Scientist: The target is a STAS/SEC14 domain-containing protein from Robiginitomaculum sp.: MISFTTTRDNKVLGFRVSEKLSAKDYEEVLTPAIEAQIKAQGKARILIEWDNSFKGWEPKAMLDDMRLGFSHWNDFDKVALVGAPKWLDIFFKLFDSLSKGEVKAFADGEYDAAMTWAGS

The starting design is an 80-residue minibinder: EEDDEEDEEDDPGVTPEEKATIREIARLATRVIAREMRRRRRRILRAAEEGLEGGRDMPQWAVLRRFLRRLIRRLRRVLA

Co-folded model of the target and the binder:
Amino acid sequence: MISFTTTRDNKVLGFRVSEKLSAKDYEEVLTPAIEAQIKAQGKARILIEWDNSFKGWEPKAMLDDMRLGFSHWNDFDKVALVGAPKWLDIFFKLFDSLSKGEVKAFADGEYDAAMTWAGS
Amino acid sequence: EEDDEEDEEDDPGVTPEEKATIREIARLATRVIAREMRRRRRRILRAAEEGLEGGRDMPQWAVLRRFLRRLIRRLRRVLA
Repeated sequence: MISFTTTRDNKVLGFRVSEKLSAKDYEEVLTPAIEAQIKAQGKARILIEWDNSFKGWEPKAMLDDMRLGFSHWNDFDKVALVGAPKWLDIFFKLFDSLSKGEVKAFADGEYDAAMTWAGS
Repeated sequence: EEDDEEDEEDDPGVTPEEKATIREIARLATRVIAREMRRRRRRILRAAEEGLEGGRDMPQWAVLRRFLRRLIRRLRRVLA
């Protein structure tokens, strides 16, 4: 499931991911919100909190994630990842290598540092 | 150029629709990498190869594994 979170900086779009991510989570929540931010602000700044219940993606959701990343590779300014499991490092390395912006991982409990960095 | 065929490998848990989508995304990724990231192409290829070696045996990893194999093949062709 992907849901919105409240952030203290209006420039930063917040999400929480939990359990198994579906194609609908991307198509109905994540992608439209990111695309709206890009349209309104020229680029996206995102903070994602990984819940402890996170179990991965449906295969279609993983493909939707990749499509979003490559379709908008030049539109991400800062992506903060809070509490992401270590087995996701390949995704983050690939995305960071493609993005002109910055992708940065923060440990669980480093939300404030992540938020300050994403807003800066 | 000519896309990868399904004769390459039998990836359990990857549907024909998913294989077609993976082909599309790998093609998009290769265009982005080839055009925009010339100096970083070898680093990206190495990262993809390392990811493939560290793969897990779960449904979402089957999709990632197939994507990485196709990306590696396409990138090696661009670098040749």

Where do they meet?

Colleague: On a largely helical, hydrophobic target surface including M62, L63, M66, F70, W73, W87, I90 and L98, with positively charged R67 and K100 alongside. All structures and outcomes here are computed predictions, not laboratory measurements.

Scientist: The first binder variant has two loop substitutions, M37Y and Q60V. M37 touches target W73 and L98, and Q60 touches target M62. What happens?

Colleague: The pair is predicted to weaken binding, so the start remains the incumbent, the best design so far. The variant cannot be placed reliably on the target, which leaves the cause open.

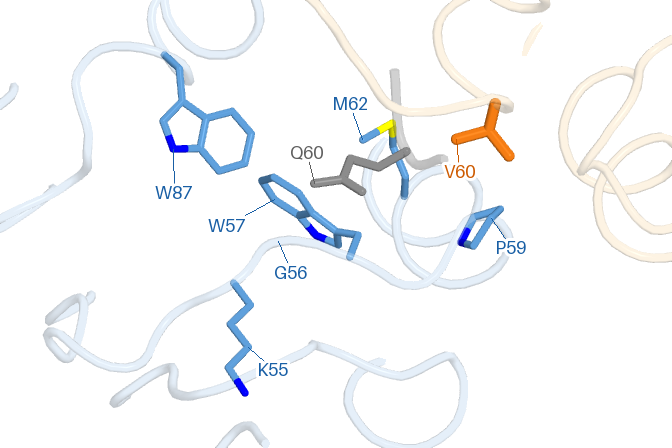
Q60V overlaid on the earlier pose near target M62 and W87, with the old side chain gray, the new one orange and target residues blue. In every panel, a dashed line is a polar contact in that particular model; the text goes by what most predictions agree on, which may be fewer bonds.

Scientist: What about I25E with F67I? I25 in helix 1 and F67 in helix 3 both meet target M66 and F70, and I25 also reaches target L63.

Colleague: This variant is predicted to bind worse. Its position is uncertain, but burying a charge and removing an aromatic ring could each be costly.

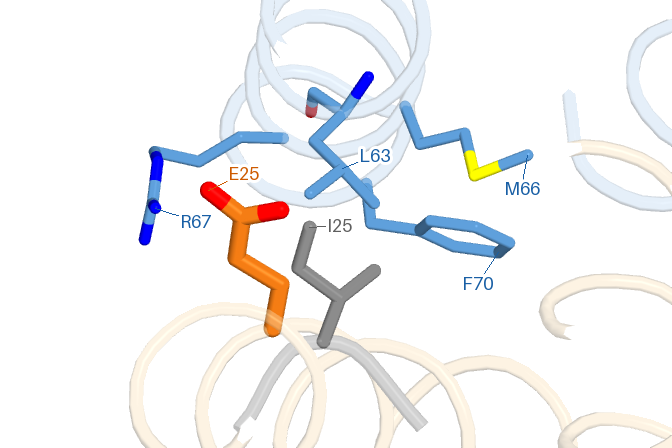
I25E on the earlier pose, near target L63, M66 and F70.

Scientist: And E24V, R40Q and L64M? E24 forms a salt bridge with target R67, R40 grazes target D96 and S97, and L64 contacts target I90.

Colleague: The modelled interaction gets weaker, with no dependable geometry. Valine cannot keep the salt bridge, which may contribute.

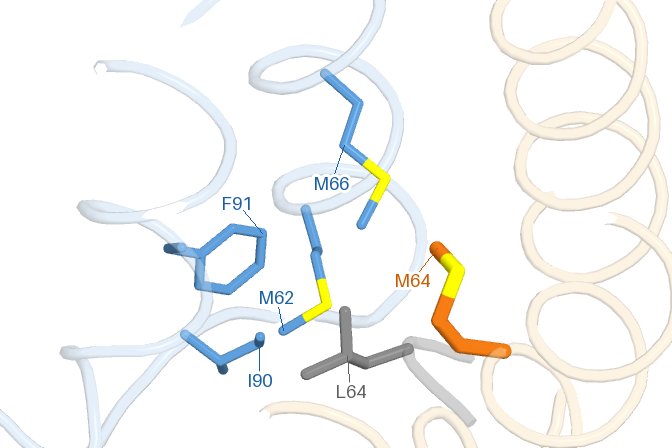
L64M on the earlier pose, near target M66 and I90.

Scientist: V63 in helix 3 rests against target P59, M62 and L63. How does V63W fare with F67M, beside target M66 and F70?

Colleague: They are expected to reduce affinity. The new contacts are unresolved; tryptophan might crowd a space that suits valine.

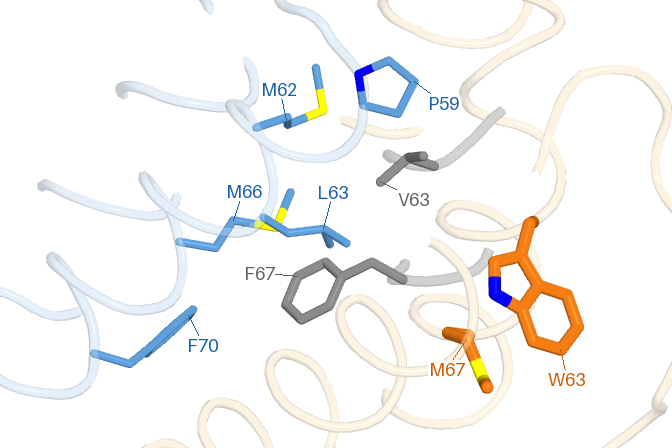
V63W and F67M on the earlier pose, near target P59, M66 and F70.

Scientist: What if F67W enlarges that ring, with R40K near target D96 and S97?

Colleague: That is predicted to weaken binding. No clear placement emerges, though lysine keeps the charge, so the bulkier ring is a plausible suspect.

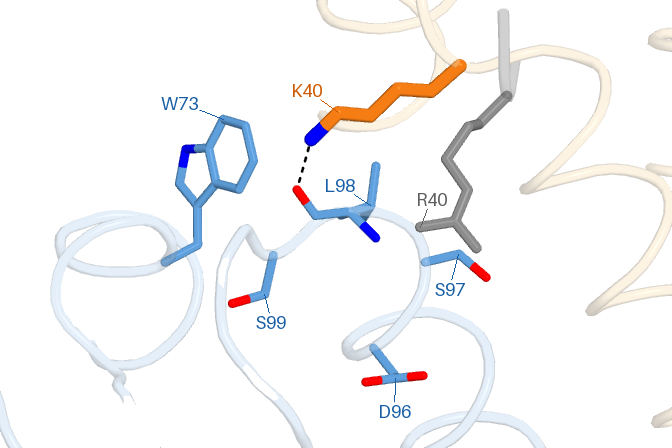
R40K near target D96 and S97.

Scientist: I44 in helix 2 lies against target S97 and L98. What about I44Q with V63I and F67M?

Colleague: The variant is predicted to bind worse, and its arrangement is unclear. Every replacement of F67 has accompanied a loss, suggesting phenylalanine fits well, but none comes alone.

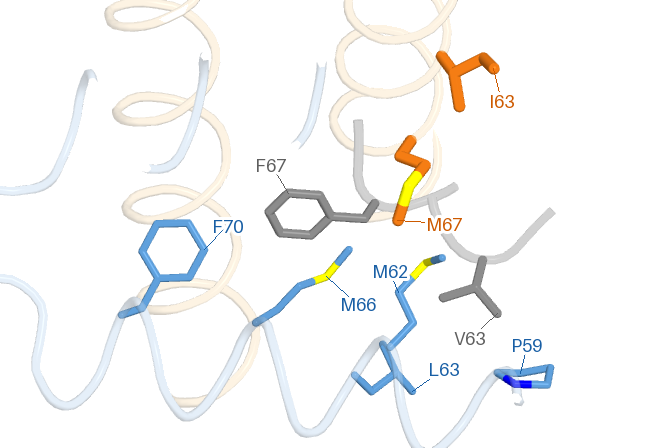
F67M and V63I on the earlier pose, near target L63, M66 and F70.

Scientist: And G51V with L64I? G51 only brushes target I90, while L64 leans on it.

Colleague: The modelled interaction gets weaker. Without a trustworthy structure, one guess is that these side chains, branched close to the backbone, suit the helices poorly.

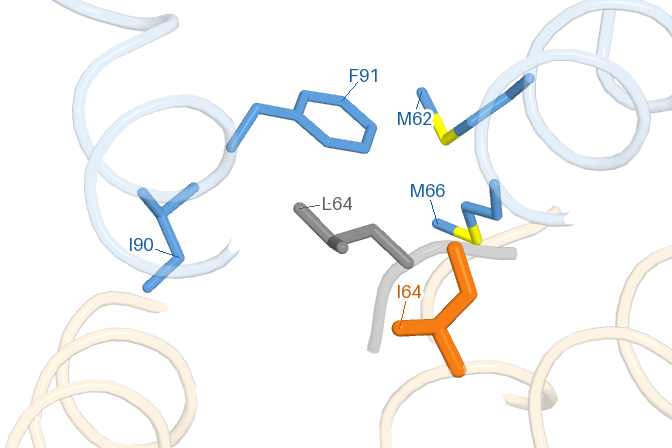
L64I on the earlier pose, near target M66 and I90.

Scientist: How about L28M, I44S and Q60M? L28 contacts target F70, I44 target S97 and L98, and Q60 target M62.

Colleague: They are expected to reduce affinity, so the start stays the incumbent. The binding mode is undetermined, but serine would offer target L98 little hydrophobic surface.

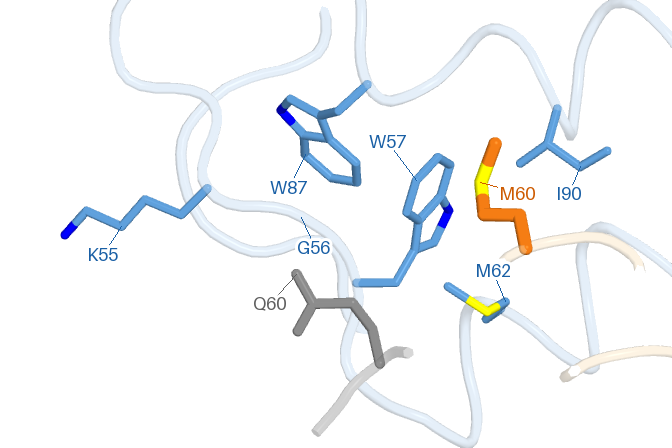
Q60M on the earlier pose, near target M62 and W87.

Scientist: T21 in helix 1 touches target L63. What does T21E do with M37Y, beside target W73 and L98?

Colleague: This variant is predicted to bind far better and becomes the incumbent. E21 keeps the contact and forms salt bridges with target K60 and R67, despite the like charge of nearby target D64. Y37 retains both neighbors, reaches target K100 and hydrogen-bonds to the backbone of target L98. Either substitution could help by adding polar bonds around the hydrophobic patch. M37Y also appears in a losing variant, so its partner matters.

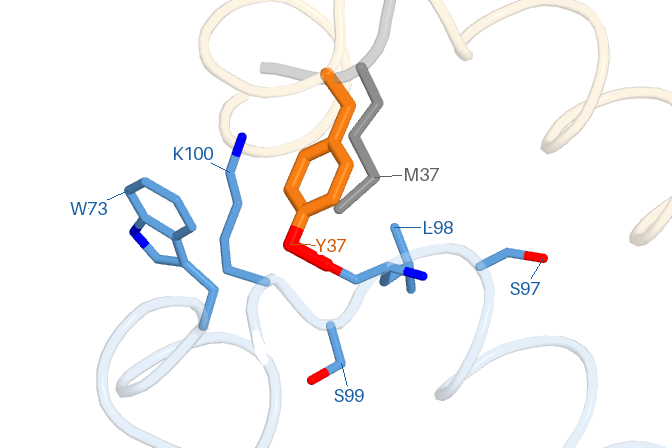
M37Y near target W73, L98 and K100.

Scientist: From there, what about E21L, at those salt bridges, with L28N, against target F70?

Colleague: They are predicted to weaken binding greatly. L21 touches only target L63, and N28 has no lasting contact. Losing both charge pairing and hydrophobic cover probably explains it.

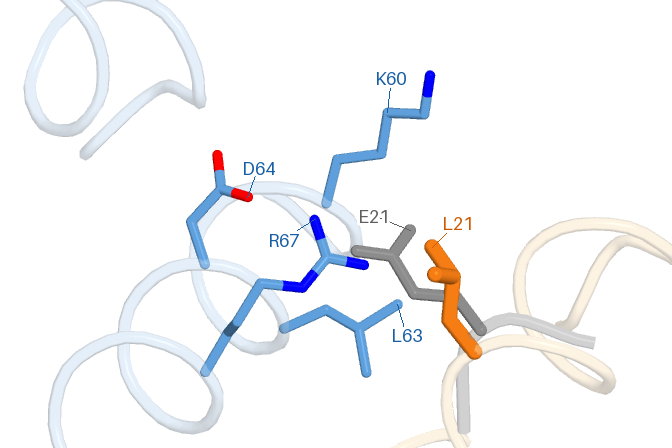
E21L near target K60, L63 and R67.

Scientist: And I44Q with Q60M? I44 now meets target L98, while Q60 lies along target W57, E58, P59 and M62, hydrogen-bonding to the W57 backbone.

Colleague: The modelled interaction gets much weaker, with no credible placement. Methionine's side chain cannot donate that hydrogen bond, and glutamine may be too polar for position 44.

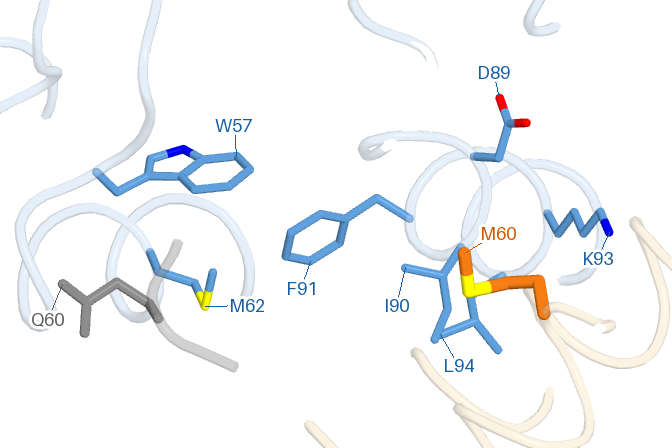
Q60M on the earlier pose, near target W57 and M62.

Scientist: What about E6D, E24S and G55T? E24 pairs with target R67, while E6 and G55 have no stable target contacts.

Colleague: They are expected to enhance affinity, and all three carry forward. S24 hydrogen-bonds to target R67, T55 reaches target I90, and D6 remains unengaged. Binder W61 also gains contacts with target W57, M62 and W87. Perhaps serine suffices because E21 already pairs with that arginine, but no substitution can take sole credit.

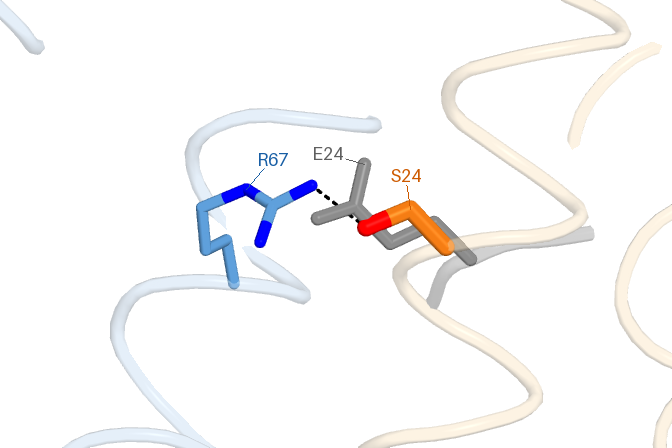
E24S beside target R67.

Scientist: How do L28Y and W61F fare? L28 touches target F70, and W61 sits among target W57, M62, W87, L88 and F91.

Colleague: The variant is predicted to bind worse. Y28 still meets target F70, but F61 keeps only target M62 and W87, and binder S24 loses its hydrogen bond. Either loss might contribute.

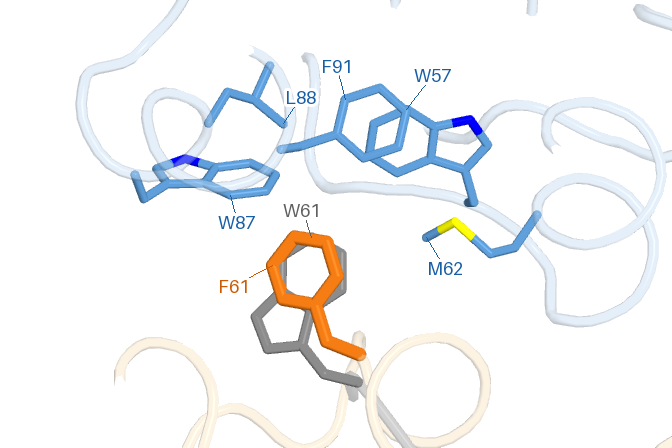
W61F near target M62, W87 and F91.

Scientist: And L28Y with I25L, where I25 contacts target L63, M66 and R67?

Colleague: That is expected to reduce affinity sharply. Y28 stays on target F70, L25 keeps only target M66, and binder E21 and S24 lose their bonds to target R67. Both variants with Y28 lose the S24 bond, hinting that tyrosine disturbs how helix 1 sits.

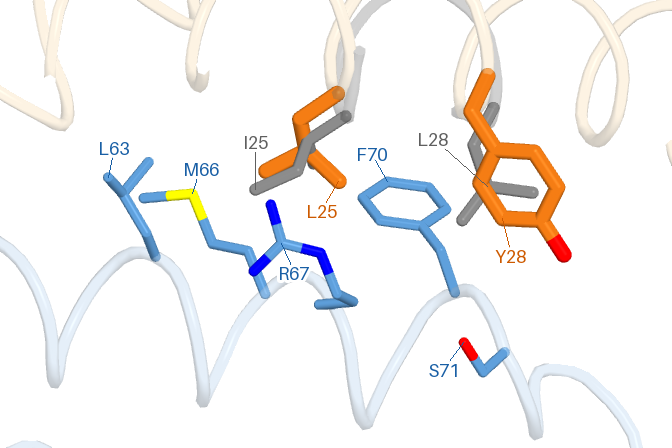
I25L and L28Y near target M66, R67 and F70.

Scientist: What about E18Q, E21V and A47K? E18 touches target P59 and L63, E21 meets target L63 and R67, and A47 skims target L94 and S97.

Colleague: The modelled interaction gets far weaker, and the contacts cannot be read reliably. As with E21L, removing the charge facing target R67 is a likely cost.

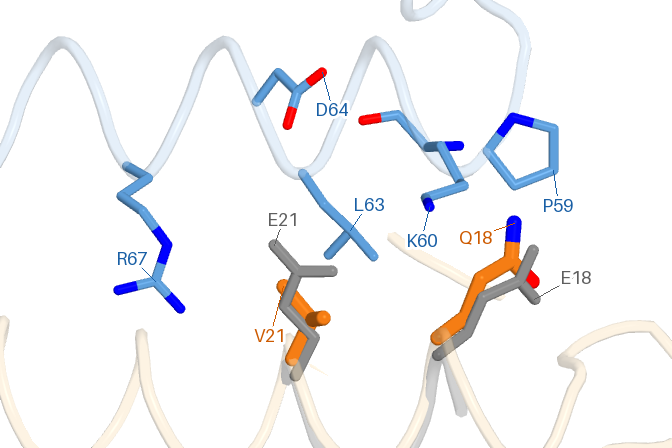
E21V and E18Q on the earlier pose, near target P59, L63 and R67.

Scientist: And E21R, I25N and I44E? The first two positions face target L63 and R67, the third target S97 and L98.

Colleague: This variant is predicted to bind far worse, with no settled arrangement. R21 could repel target R67, while the other substitutions put polar groups against hydrophobic surface.

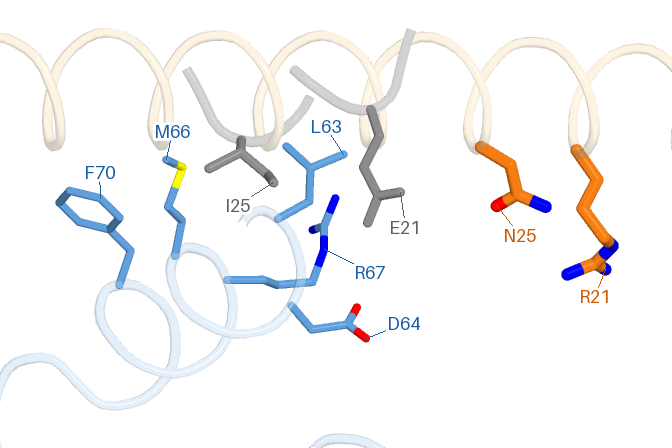
E21R and I25N on the earlier pose, near target L63, M66 and R67.

Scientist: Could I25E, beside target L63, M66 and R67, go with E36G and A47G? E36 touches target W73 and bonds through its backbone to target K100; A47 grazes target L94 and S97.

Colleague: Together they are predicted to weaken binding greatly. E25 forms a salt bridge with target R67 but leaves target M66, and binder E21 and S24 lose their bonds to that arginine. G36 disengages, while G47 stays marginal. The new bridge seems to displace existing bonds rather than add to them.

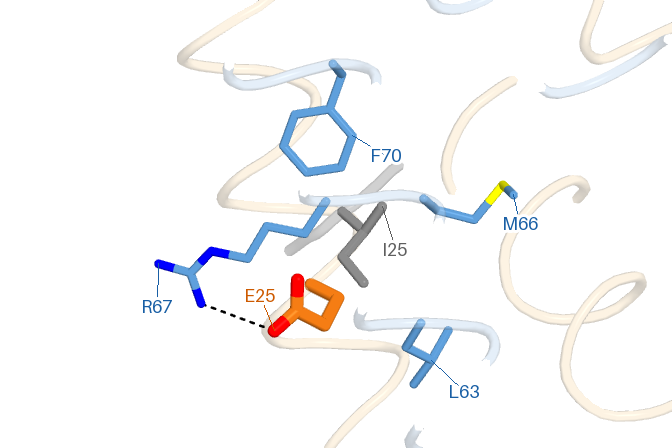
I25E near target L63, M66 and R67.

Scientist: What about R41Q with W61F? R41 has no consistent target partner, and W61 occupies the cluster around target W87.

Colleague: The modelled interaction gets stronger, making this the incumbent. F61 contacts target M62, W87 and F91, while Q41 stays free. Binder E36 gains a hydrogen bond to target W73 and trades its backbone bond to target K100 for a salt bridge, though Y37 leaves target W73. That rearrangement may help indirectly. Phenylalanine evidently can fit at 61, which casts more suspicion on L28Y in the earlier pairing.

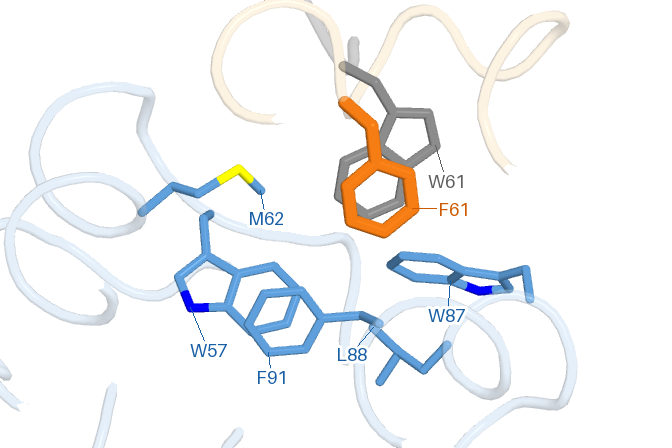
W61F near target M62, W87 and F91.

Scientist: And E36K, at those bonds to target W73 and K100, with V63L, against target P59 and L63?

Colleague: They are expected to reduce affinity greatly, so the incumbent stands. Binder L63 keeps the same neighbors. K36 touches target W73 and L98 and hydrogen-bonds to the latter's backbone, but the salt bridge is gone. Charge reversal near target K100 is a plausible cause, though leucine's bulk may also matter.

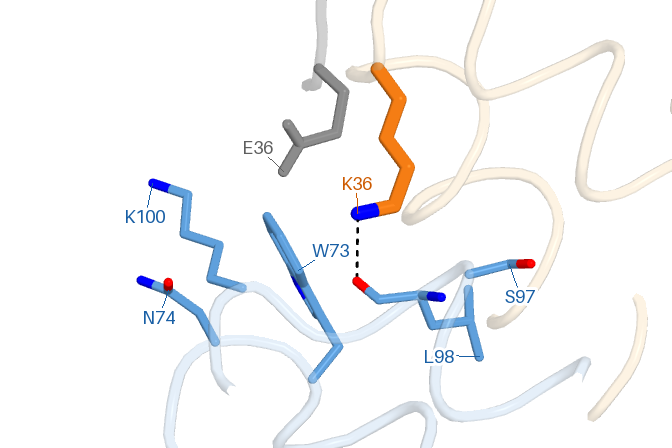
E36K near target W73, L98 and K100.

Scientist: Which design is best overall?

Colleague: The one carrying E6D, T21E, E24S, M37Y, R41Q, G55T and W61F, which has a confidently modelled interface and is predicted to bind far better than the start: EEDDEDDEEDDPGVTPEEKAEIRSIARLATRVIAREYRRRQRRILRAAEEGLEGTRDMPQFAVLRRFLRRLIRRLRRVLA

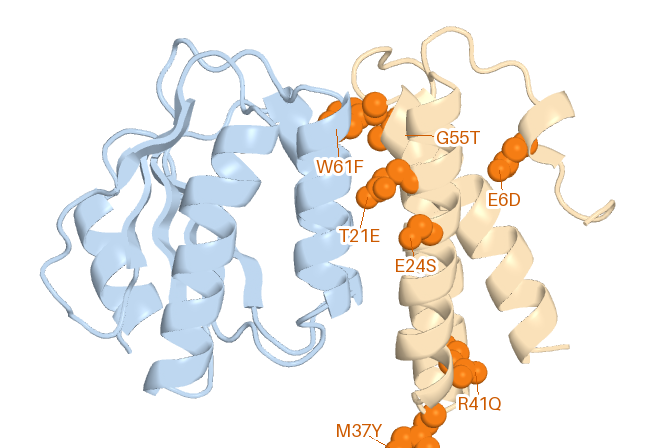
The final complex, with the target pale blue, the binder pale orange and side chains that differ from the start as orange spheres.

Scientist: What does this target want from a binder?

Colleague: The predictions favor a closely fitted hydrophobic center: binder I25, L28, V63 and F67 over target L63, M66 and F70, I44 against target L98, and an aromatic ring at 61 beside target M62, W87 and F91. Around it they favor complementary polar groups, with glutamate at 21 and serine at 24 facing target R67, and glutamate at 36 facing target W73 and K100. Binder T55 adds a contact with target I90, whereas Y37 has no steady contact in the final model, so its contribution is uncertain.

They disfavor polar replacements at binder positions 25, 28 and 44, larger side chains at 28 and 63, replacing F67, and removing or reversing the negative charges at 21 and 36. Because every variant combines substitutions, each of these preferences is an inference.